# Side-chain replacements in a minibinder against L-2,4-diaminobutyrate decarboxylase

The starting design was a helical minibinder of 93 residues, modelled against L-2,4-diaminobutyrate decarboxylase from Enterobacterales. All structures and outcomes here came from prediction, and none was tested experimentally.

Target sequence: MKSTAYRTWYPKSLQTTRRFDALKLWMGLEALGQKQYAEIIDHGVTMALNVADYVKTQPTLELVMQPQLASVLFRSRPQQMAGSDDAAIALLNQRVGDALLASGRANVGVTEHNGVTCLKLTLLNPIVTLEDVKVLLSLVERTAQELLAQ

Starting binder: GNEYDFLYANDPSDMAKDAREIAEEAAKKLDKIKKEKGSVSREDIVEVFSDAMEEAFDIEDEYEEEGDLNGAFMVIEYVEEDILYYLLKNKLL

Here is the predicted structure of the unmutated complex.
């Protein structure tokens, strides 16, 4: 299931998809018990650390914050913007996040941390692999390039 | 303290603030249960979490009505993560 992370969205309402994911989280606690549920969460924390390490190796991505739970805060930083100020990079990341969310291609949120506009990827779905996330991050970078070509 | 430490306290967005408010209320309910019963059961956690998510869905609807797709998406994630963080930090999970 290599493409699960960026295919979580069908031509269904955004609200229905998110509520289904939220129900899975607390239904997991109900069905599996606290020990097994905690193991799923620990896996998500480990995944976030592995993704953060990967982001640090990518010249076109920047880690914004070290993960403390199961989410990664990062931003796209294309090479052709190497001389650009923070406002230009912030606008690019806002547009990338908006485009991906509106198109349903990936569930990546836009947020701000310590004045830095960034993207947020949450890794609580235990089926998602590191390879799936790498594919999603490539989609982020391709989207940034598409927006810059306009 | 008198304020709960949540994971994304440095996010000034309305969606993060709304989520912290919901998560704080959930945390207070769990604290009250622990004080009154001496422990917090799995059923207590599920009930408190379910109530919090119902409030989060109401806020999500408000963001959608305003056309703020990102806010609608993010408020749900923030509530889930803030409550989860509280549960883990306090060894309730």
């Amino acid at each position: 299931m290599k493409s699960t992370a960026y295919r979580t969205w069908y031509p269904k309402s955004l609200q229905t998809t998110r509520r289904f994911d939220a129900l899975k989280l607390w239904m997991g606690l109900e069905a599996l018990g606290q020990k097994q549920y905690a193991e799923i969460i620990d896996h998500g924390v480990t995944m976030a650390l592995n993704v953060a390490d990967y982001v640090k190796t990518q010249p076109t991505l920047e880690l914004v914050m070290q993960p403390q739970l199961a989410s990664v805060l990062f931003r796209s930083r294309p090479q052709q913007m190497a001389g650009s100020d923070d406002a230009a990079i912030a606008l690019l990341n806002q547009r990338v996040g908006d485009a991906l969310l509106a198109s349903g291609r990936a569930n990546v949120g836009v947020t701000e941390h310590n004045g830095v506009t960034c993207l947020k990827l949450t890794l609580l779905n235990p089926i998602v692999t590191l390879e799936d996330v790498k594919v999603l991050l490539s989609l982020v970078e391709r989207t940034a390039q598409e927006l810059l070509a306009q | 303290g008198n304020e709960y430490d949540f994971l994304y306290a440095n996010d000034p967005s309305d969606m993060a603030k709304d989520a912290r408010e919901i998560a704080e209320e959930a945390a207070k309910k769990l604290d009250k249960i622990k004080k009154e019963k001496g422990s917090v059961s799995r059923e207590d956690i599920v009930e408190v979490f379910s109530d919090a998510m119902e409030e989060a869905f109401d806020i999500e609807d408000e963001y959608e009505e305003e056309g703020d797709l990102n806010g609608a998406f993010m408020v749900i994630e923030y509530v889930e993560e803030d409550i989860l963080y509280y549960l883990l930090k306090n060894k309730l999970l």

The binder's second helix lay along a helical stretch of the target, covering Trp26 and Leu29 and forming salt bridges with Arg18 and Arg19. Its third helix crossed the target's strands, where binder residues Asn70, Glu77, Tyr78 and Glu81 made polar contacts with Val110, Thr111, Lys120, Thr122 and Ser71. The binder's N-terminal loop reached the target's Thr111 and Glu112. Each round was compared with the parent sequence, the best design up to that point.

## Round 1: R42Q and F73H

The binder's Arg42, in helix 2, had hydrogen-bonded to the target backbone at Leu29 and Glu30. Phe73, in helix 3, had rested against the target's Arg18, Leu101, Asn107 and Gly109. With both replaced, predicted affinity was higher, and the variant became the parent sequence.

Gln42 kept the bond to Leu29, while His73 stayed against Leu101 and Asn107. Both touched less of the target than their predecessors, so the contacts did not explain the gain.

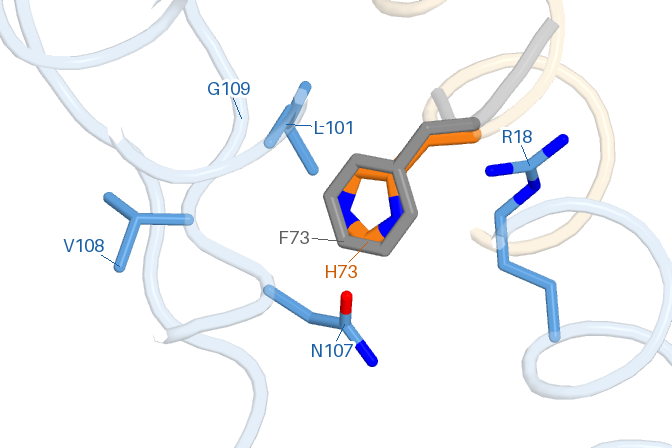
F73H near the target's Arg18, Leu101 and Asn107, with the old side chain gray, the new one orange and target residues blue. In every panel, a dashed line is a polar contact in that particular model; the text counts only contacts that most of the models share.

## Round 2: S13T and L84I

Ser13, in the binder's N-terminal loop, had no lasting contact, and Leu84, in helix 3, lay against the target's Tyr37 and Leu124. The pair came out ahead in the prediction and was carried forward.

Thr13 grazed the target's Thr111 and Glu112, and Ile84 settled against its Ile41 and Leu69. Isoleucine may have suited that hydrophobic patch, but neither replacement was tested alone.

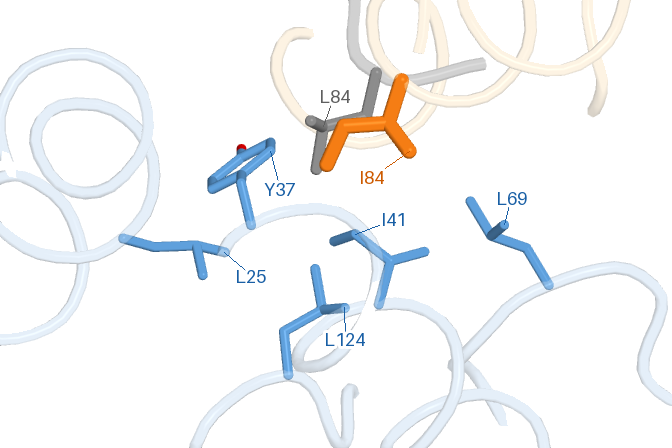
L84I among the target's Tyr37, Ile41, Leu69 and Leu124.

## Round 3: N70F and L88Y

In binder helix 3, Asn70 had hydrogen-bonded to the backbone of the target's Val110, while Leu88 only brushed the target's Ile41 and Leu69. The calculation strongly disfavored the variant, and it was dropped.

Phe70 lay against the target's Thr111 and Glu112, and Tyr88 gained a hydrogen bond to its Asp42. A phenyl ring cannot replace an amide's hydrogen bond to a strand backbone, and that loss may have outweighed the new contacts.

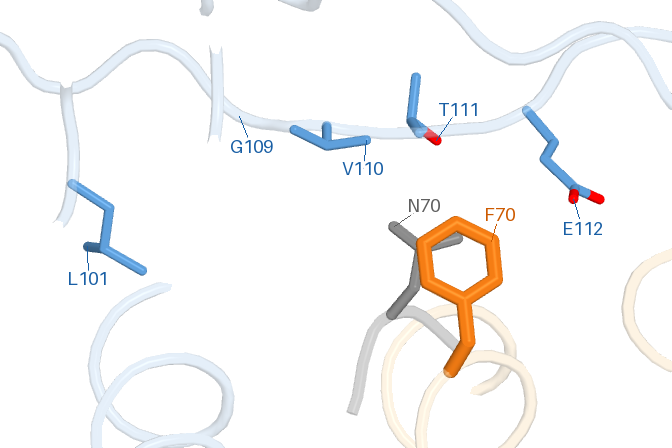
N70F beside the target's Leu101, Val110, Thr111 and Glu112.

## Round 4: E60S and E81R

The binder's Glu60, in helix 2, had formed a salt bridge with the target's Arg19. Glu81, in helix 3, had paired with the target's Lys120 and hydrogen-bonded to its Ser71. Predicted affinity was far lower, so the parent sequence stood.

The binder adopted a different pose, with Ser60 making no steady contact and Arg81 pairing with the target's Asp42. Removing acids from opposite basic residues, and putting a positive charge near Lys120, probably undermined the original placement.

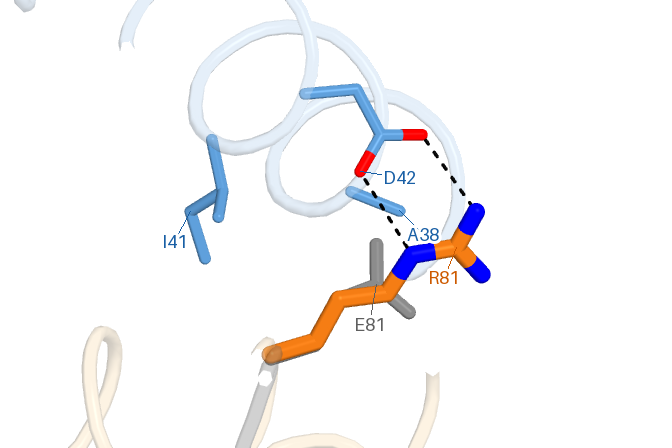
E81R with the target's Ala38, Ile41 and Asp42, the old binder laid onto the new pose.

## Round 5: F49I and M74Y

Phe49, in binder helix 2, had leaned on the target's Trp26 and Tyr37. Met74, in helix 3, had lain over the target's Gly109, Thr111 and Lys120. These replacements were predicted to diminish binding sharply and were discarded.

Ile49 reached only Trp26, while Tyr74 hydrogen-bonded to the backbone of Gly109 and Lys120. A rigid ring may have fitted the strand surface less comfortably than flexible methionine, though the lost aromatic at 49 could also have mattered.

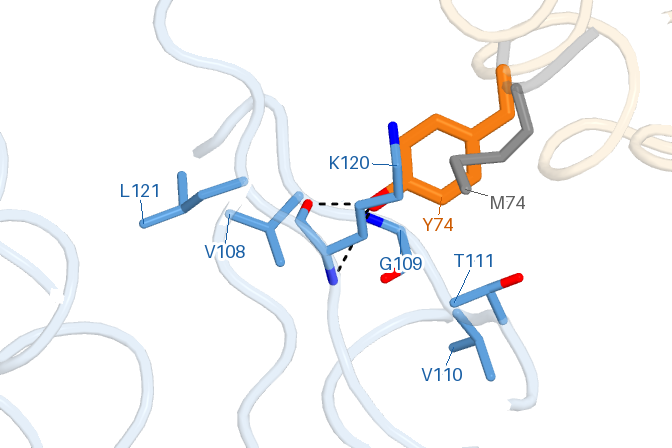
M74Y against the target's Gly109, Val110, Thr111 and Lys120.

## Round 6: M15F and I84L

Met15, in binder helix 1, had touched the target's Thr111, and Ile84 had covered the target's Ile41 and Leu69. The prediction was essentially unchanged, and the parent sequence was retained.

Phe15 and Leu84 kept the same partners. Position 84 apparently accepted either aliphatic isomer, which cautioned against crediting isoleucine alone for round 2.

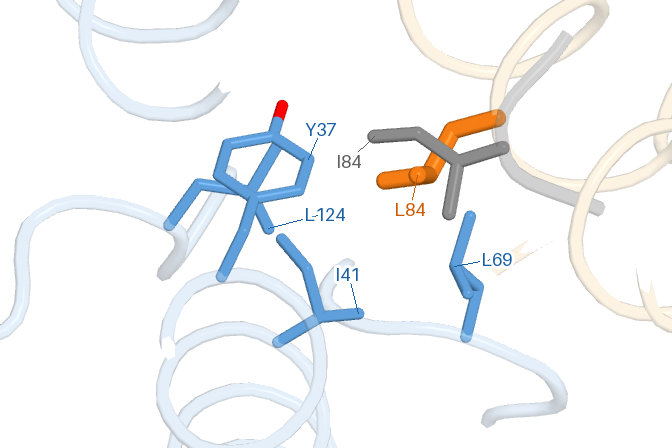
I84L beside the target's Tyr37, Ile41, Leu69 and Leu124.

## Round 7: M53K and Y78W

The binder's Met53, in helix 2, had contacted the target's Trp26. Tyr78, in helix 3, had hydrogen-bonded to the target's Thr111 and rested on its Lys120. By the score the variant was level with the parent sequence, which stayed.

Lys53 bonded to the backbone of the target's Ala22, and Trp78 touched Thr111 without a hydrogen bond. The tyrosine hydroxyl therefore seemed dispensable, unless new contacts elsewhere compensated.

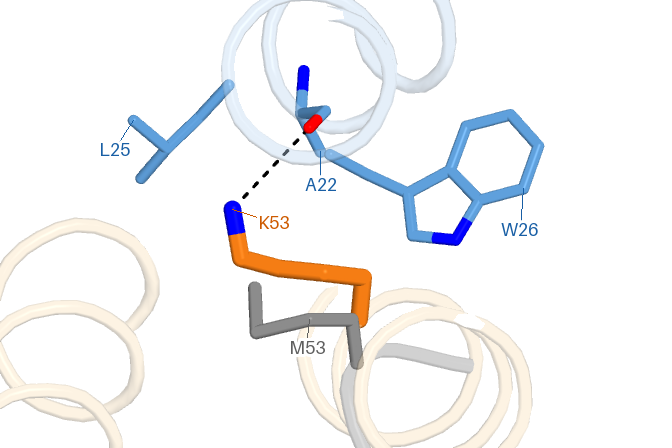
M53K near the target's Ala22, Leu25 and Trp26.

## Round 8: F57N and E66D

In binder helix 2, Phe57 had lain against the target's Leu23, whereas Glu66 had no regular partner. Predicted affinity hardly moved, and neither replacement was kept.

Asn57 just skimmed the target's Arg19, and Asp66 remained unengaged. The ring at 57 had probably contributed little.

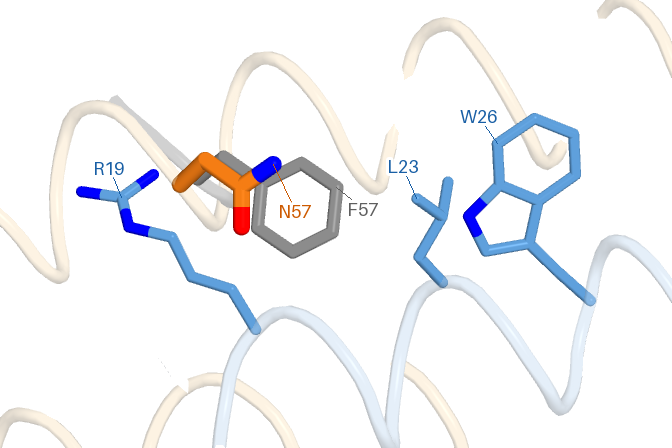
F57N near the target's Arg19, Leu23 and Trp26.

## Round 9: N70Y and E77F

Both positions faced the target's strands from binder helix 3, Asn70 bonding to the Val110 backbone and Glu77 to Lys120 and Thr122. The variant fell far behind in the prediction and was rejected.

The model could not place this binder reliably. Bulky rings had probably removed polar anchors that fixed the helix on the strands, consistent with the result for Phe70.

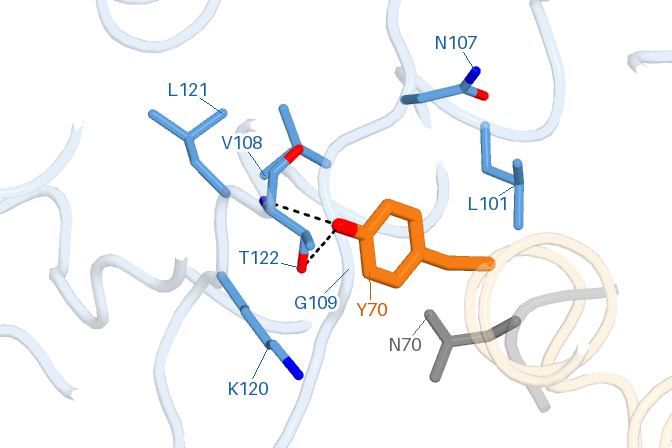
N70Y with the target's Leu101, Gly109, Lys120 and Thr122.

## Round 10: H73Q and Y85E

In binder helix 3, His73 had touched the target's Arg18, Leu101 and Asn107, and Tyr85 had lightly met the target's Leu69. The result was inferior by the score, leaving the parent sequence in place.

Gln73 retained only Arg18, while Glu85 still grazed Leu69. A ring at 73 may have covered Leu101 better, or a carboxylate at 85 may have been unwelcome beside a leucine.

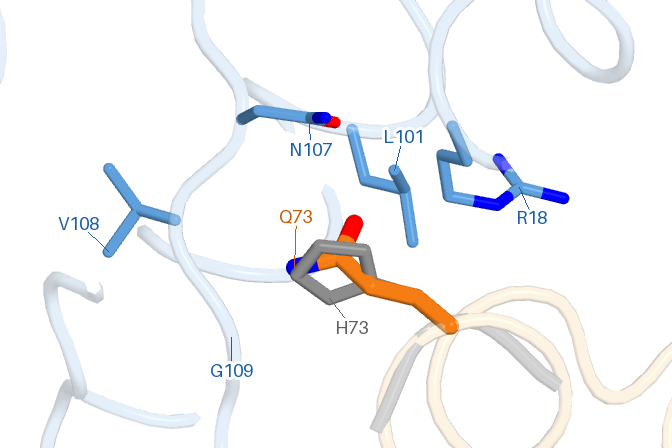
H73Q near the target's Arg18, Leu101 and Asn107.

## Round 11: E77D and E81L

The binder's Glu77 and Glu81 had shared the target's Lys120, while hydrogen-bonding to its Thr122 and Ser71 respectively. Predicted affinity was much lower, and the pair was abandoned.

No trustworthy binding position emerged. Aspartate kept the charge but shortened the reach, and leucine offered neither charge nor hydrogen bonding, so the network around Lys120 plausibly came apart.

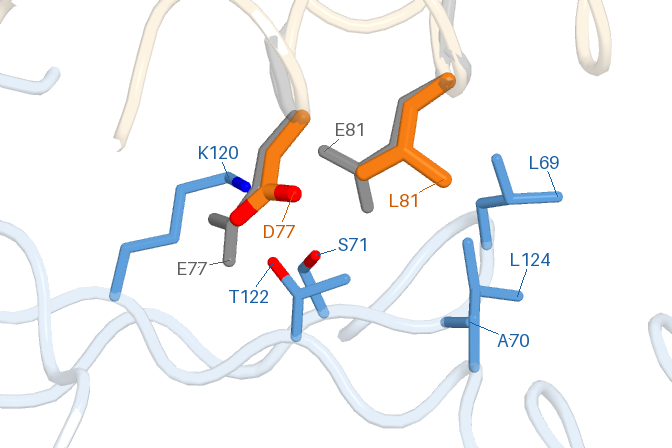
E81L and E77D near the target's Ser71, Lys120 and Thr122, the variant laid onto the earlier design's pose.

## Round 12: F49Y and M53L

In binder helix 2, Phe49 and Met53 had both met the target's Trp26, with Phe49 also reaching its Tyr37. The calculation showed no real preference, so the parent sequence continued.

Tyr49 kept both partners and added a hydrogen bond to Tyr37, while Leu53 stayed on Trp26. These conservative replacements seemed to preserve the hydrophobic cover, with no net benefit from the extra bond.

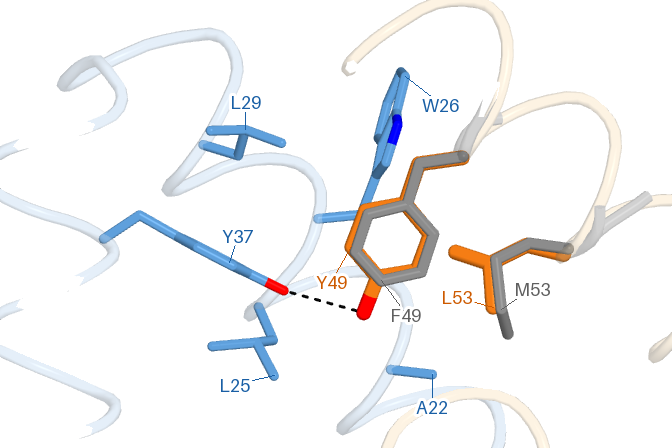
F49Y and M53L beside the target's Leu25, Trp26, Leu29 and Tyr37.

## Round 13: D68W and I84Q

Asp68, in the loop before binder helix 3, had no steady contact, while Ile84 sat on the target's Ile41 and Leu69. This combination was heavily disfavored by the calculation and set aside.

The pose shifted, and the binder's Asp11 lost its bond to the target's Thr111. Trp68 reached the target's Lys2 and Ser3, and Gln84 left Ile41 and bonded to Tyr37. An amide was probably a poor match for that hydrophobic patch, although the tryptophan could also have displaced the binder.

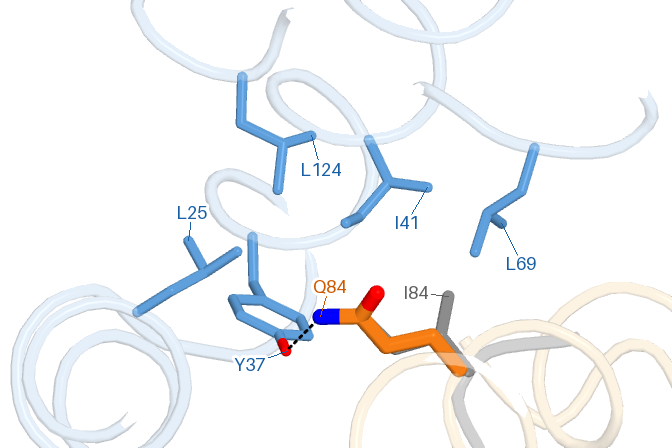
I84Q among the target's Tyr37, Ile41, Leu69 and Leu124.

## Round 14: L7P and N10D

In the binder's N-terminal loop, Leu7 had rested on the target's Gln68 and Leu69, and Asn10 had no consistent contact. Together the replacements were predicted to boost binding, and they entered the parent sequence.

Pro7 only brushed the target's Met65 and Gln68, but Asp10 lay against its His113 and made a backbone-to-backbone hydrogen bond with its Asn114. Because that bond needs no particular side chain, the gain may have reflected a better loop shape, perhaps stiffened by proline.

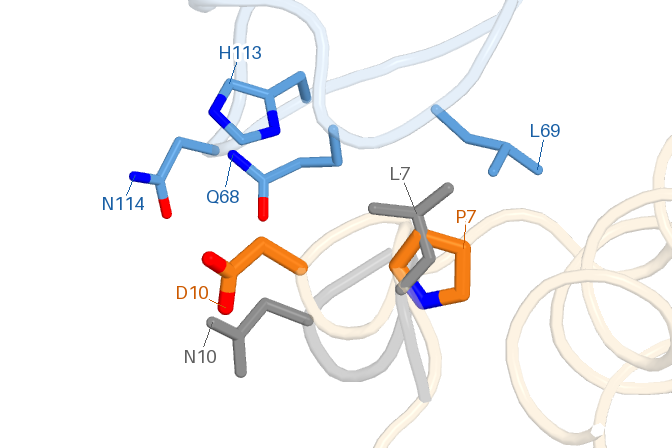
N10D and L7P with the target's Gln68, Leu69, His113 and Asn114.

## Round 15: L69I and E81K

The binder's own Leu69, in helix 3, had touched the target's Leu101, and Glu81 still engaged the target's Ser71 and Lys120. By the score this variant was greatly inferior, and it was not kept.

Its placement was too uncertain to read contacts from. The charge reversal beside Lys120 was the likelier cause, since Glu81 had also been lost in the large drops of rounds 4 and 11.

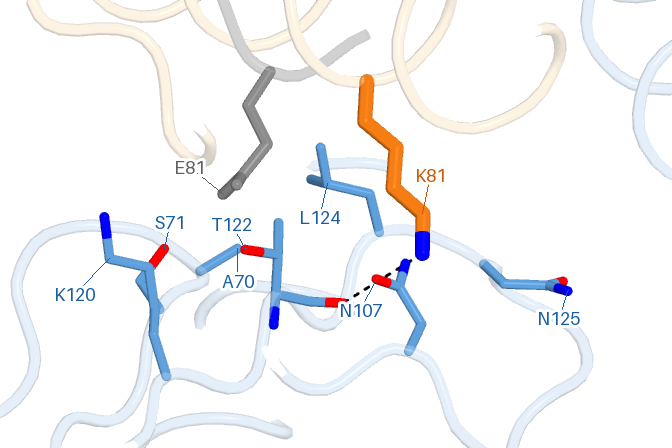
E81K near the target's Ser71, Lys120 and Thr122.

## Round 16: M53A and E80K

In this parent sequence, Met53 had no stable contact, and Glu80, in helix 3, lightly touched the target's Leu25 and Leu124. The variant came out behind in the prediction and was not adopted.

Ala53 met the target's Trp26, and Lys80 lay against Leu25 and Trp26. Meanwhile the binder's Glu77 lost its bonds to the target's Lys120 and Thr122. Lys80, one helical turn away, may have drawn that carboxylate from its partners.

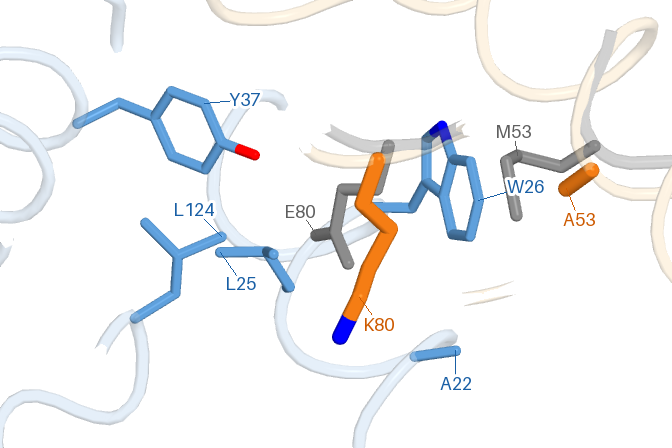
E80K and M53A near the target's Leu25, Trp26 and Leu124.

## The resulting design

The best design was the one from round 14, carrying L7P, N10D, S13T, R42Q, F73H and L84I. Its predicted affinity was far higher than that of the start, and its interface was modelled with confidence.

Final binder: GNEYDFPYADDPTDMAKDAREIAEEAAKKLDKIKKEKGSVSQEDIVEVFSDAMEEAFDIEDEYEEEGDLNGAHMVIEYVEEDIIYYLLKNKLL

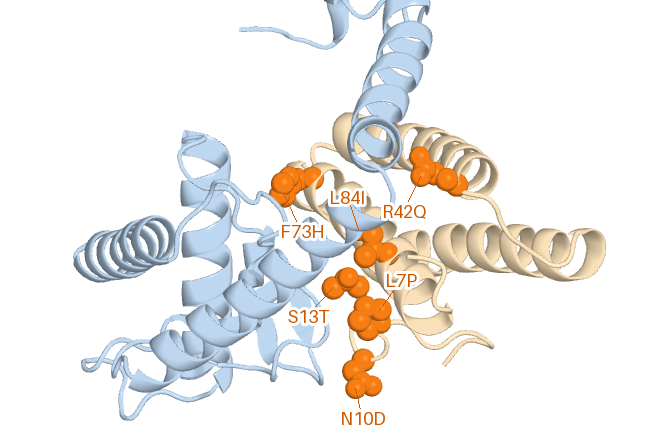
The whole final complex, with the target pale blue, the binder pale orange and side chains that differ from the start as orange spheres.

## What this target wants from a binder

Since replacements came in pairs, preferences at single positions remained inferences. The predictions most consistently favored a polar face on binder helix 3, with Glu77 and Glu81 reaching the target's Lys120, Thr122 and Ser71, and Asn70 bonding to the target's Val110 backbone. Flexible Met74 beside them appeared worth keeping.

Around that face, the calculation favored isoleucine or leucine at binder position 84 against the target's Ile41, an aromatic at 49, and hydrophobic cover from Ile45 and Val46 on the target's Trp26 and Leu29. Gln42 and His73 belonged to a favored pair, as did Pro7 and Asp10 in the loop that met the target's His113 and Asn114. Binder positions 15, 53, 57, 66 and 78 each tolerated a change.

The predictions argued against bulky rings at binder positions 70, 74 and 77, positive charge at 80 or 81, a polar residue at 84, and shortening or removing the glutamates facing the target's Lys120. New hydrogen bonds alone were a poor guide, since several strongly disfavored variants gained them.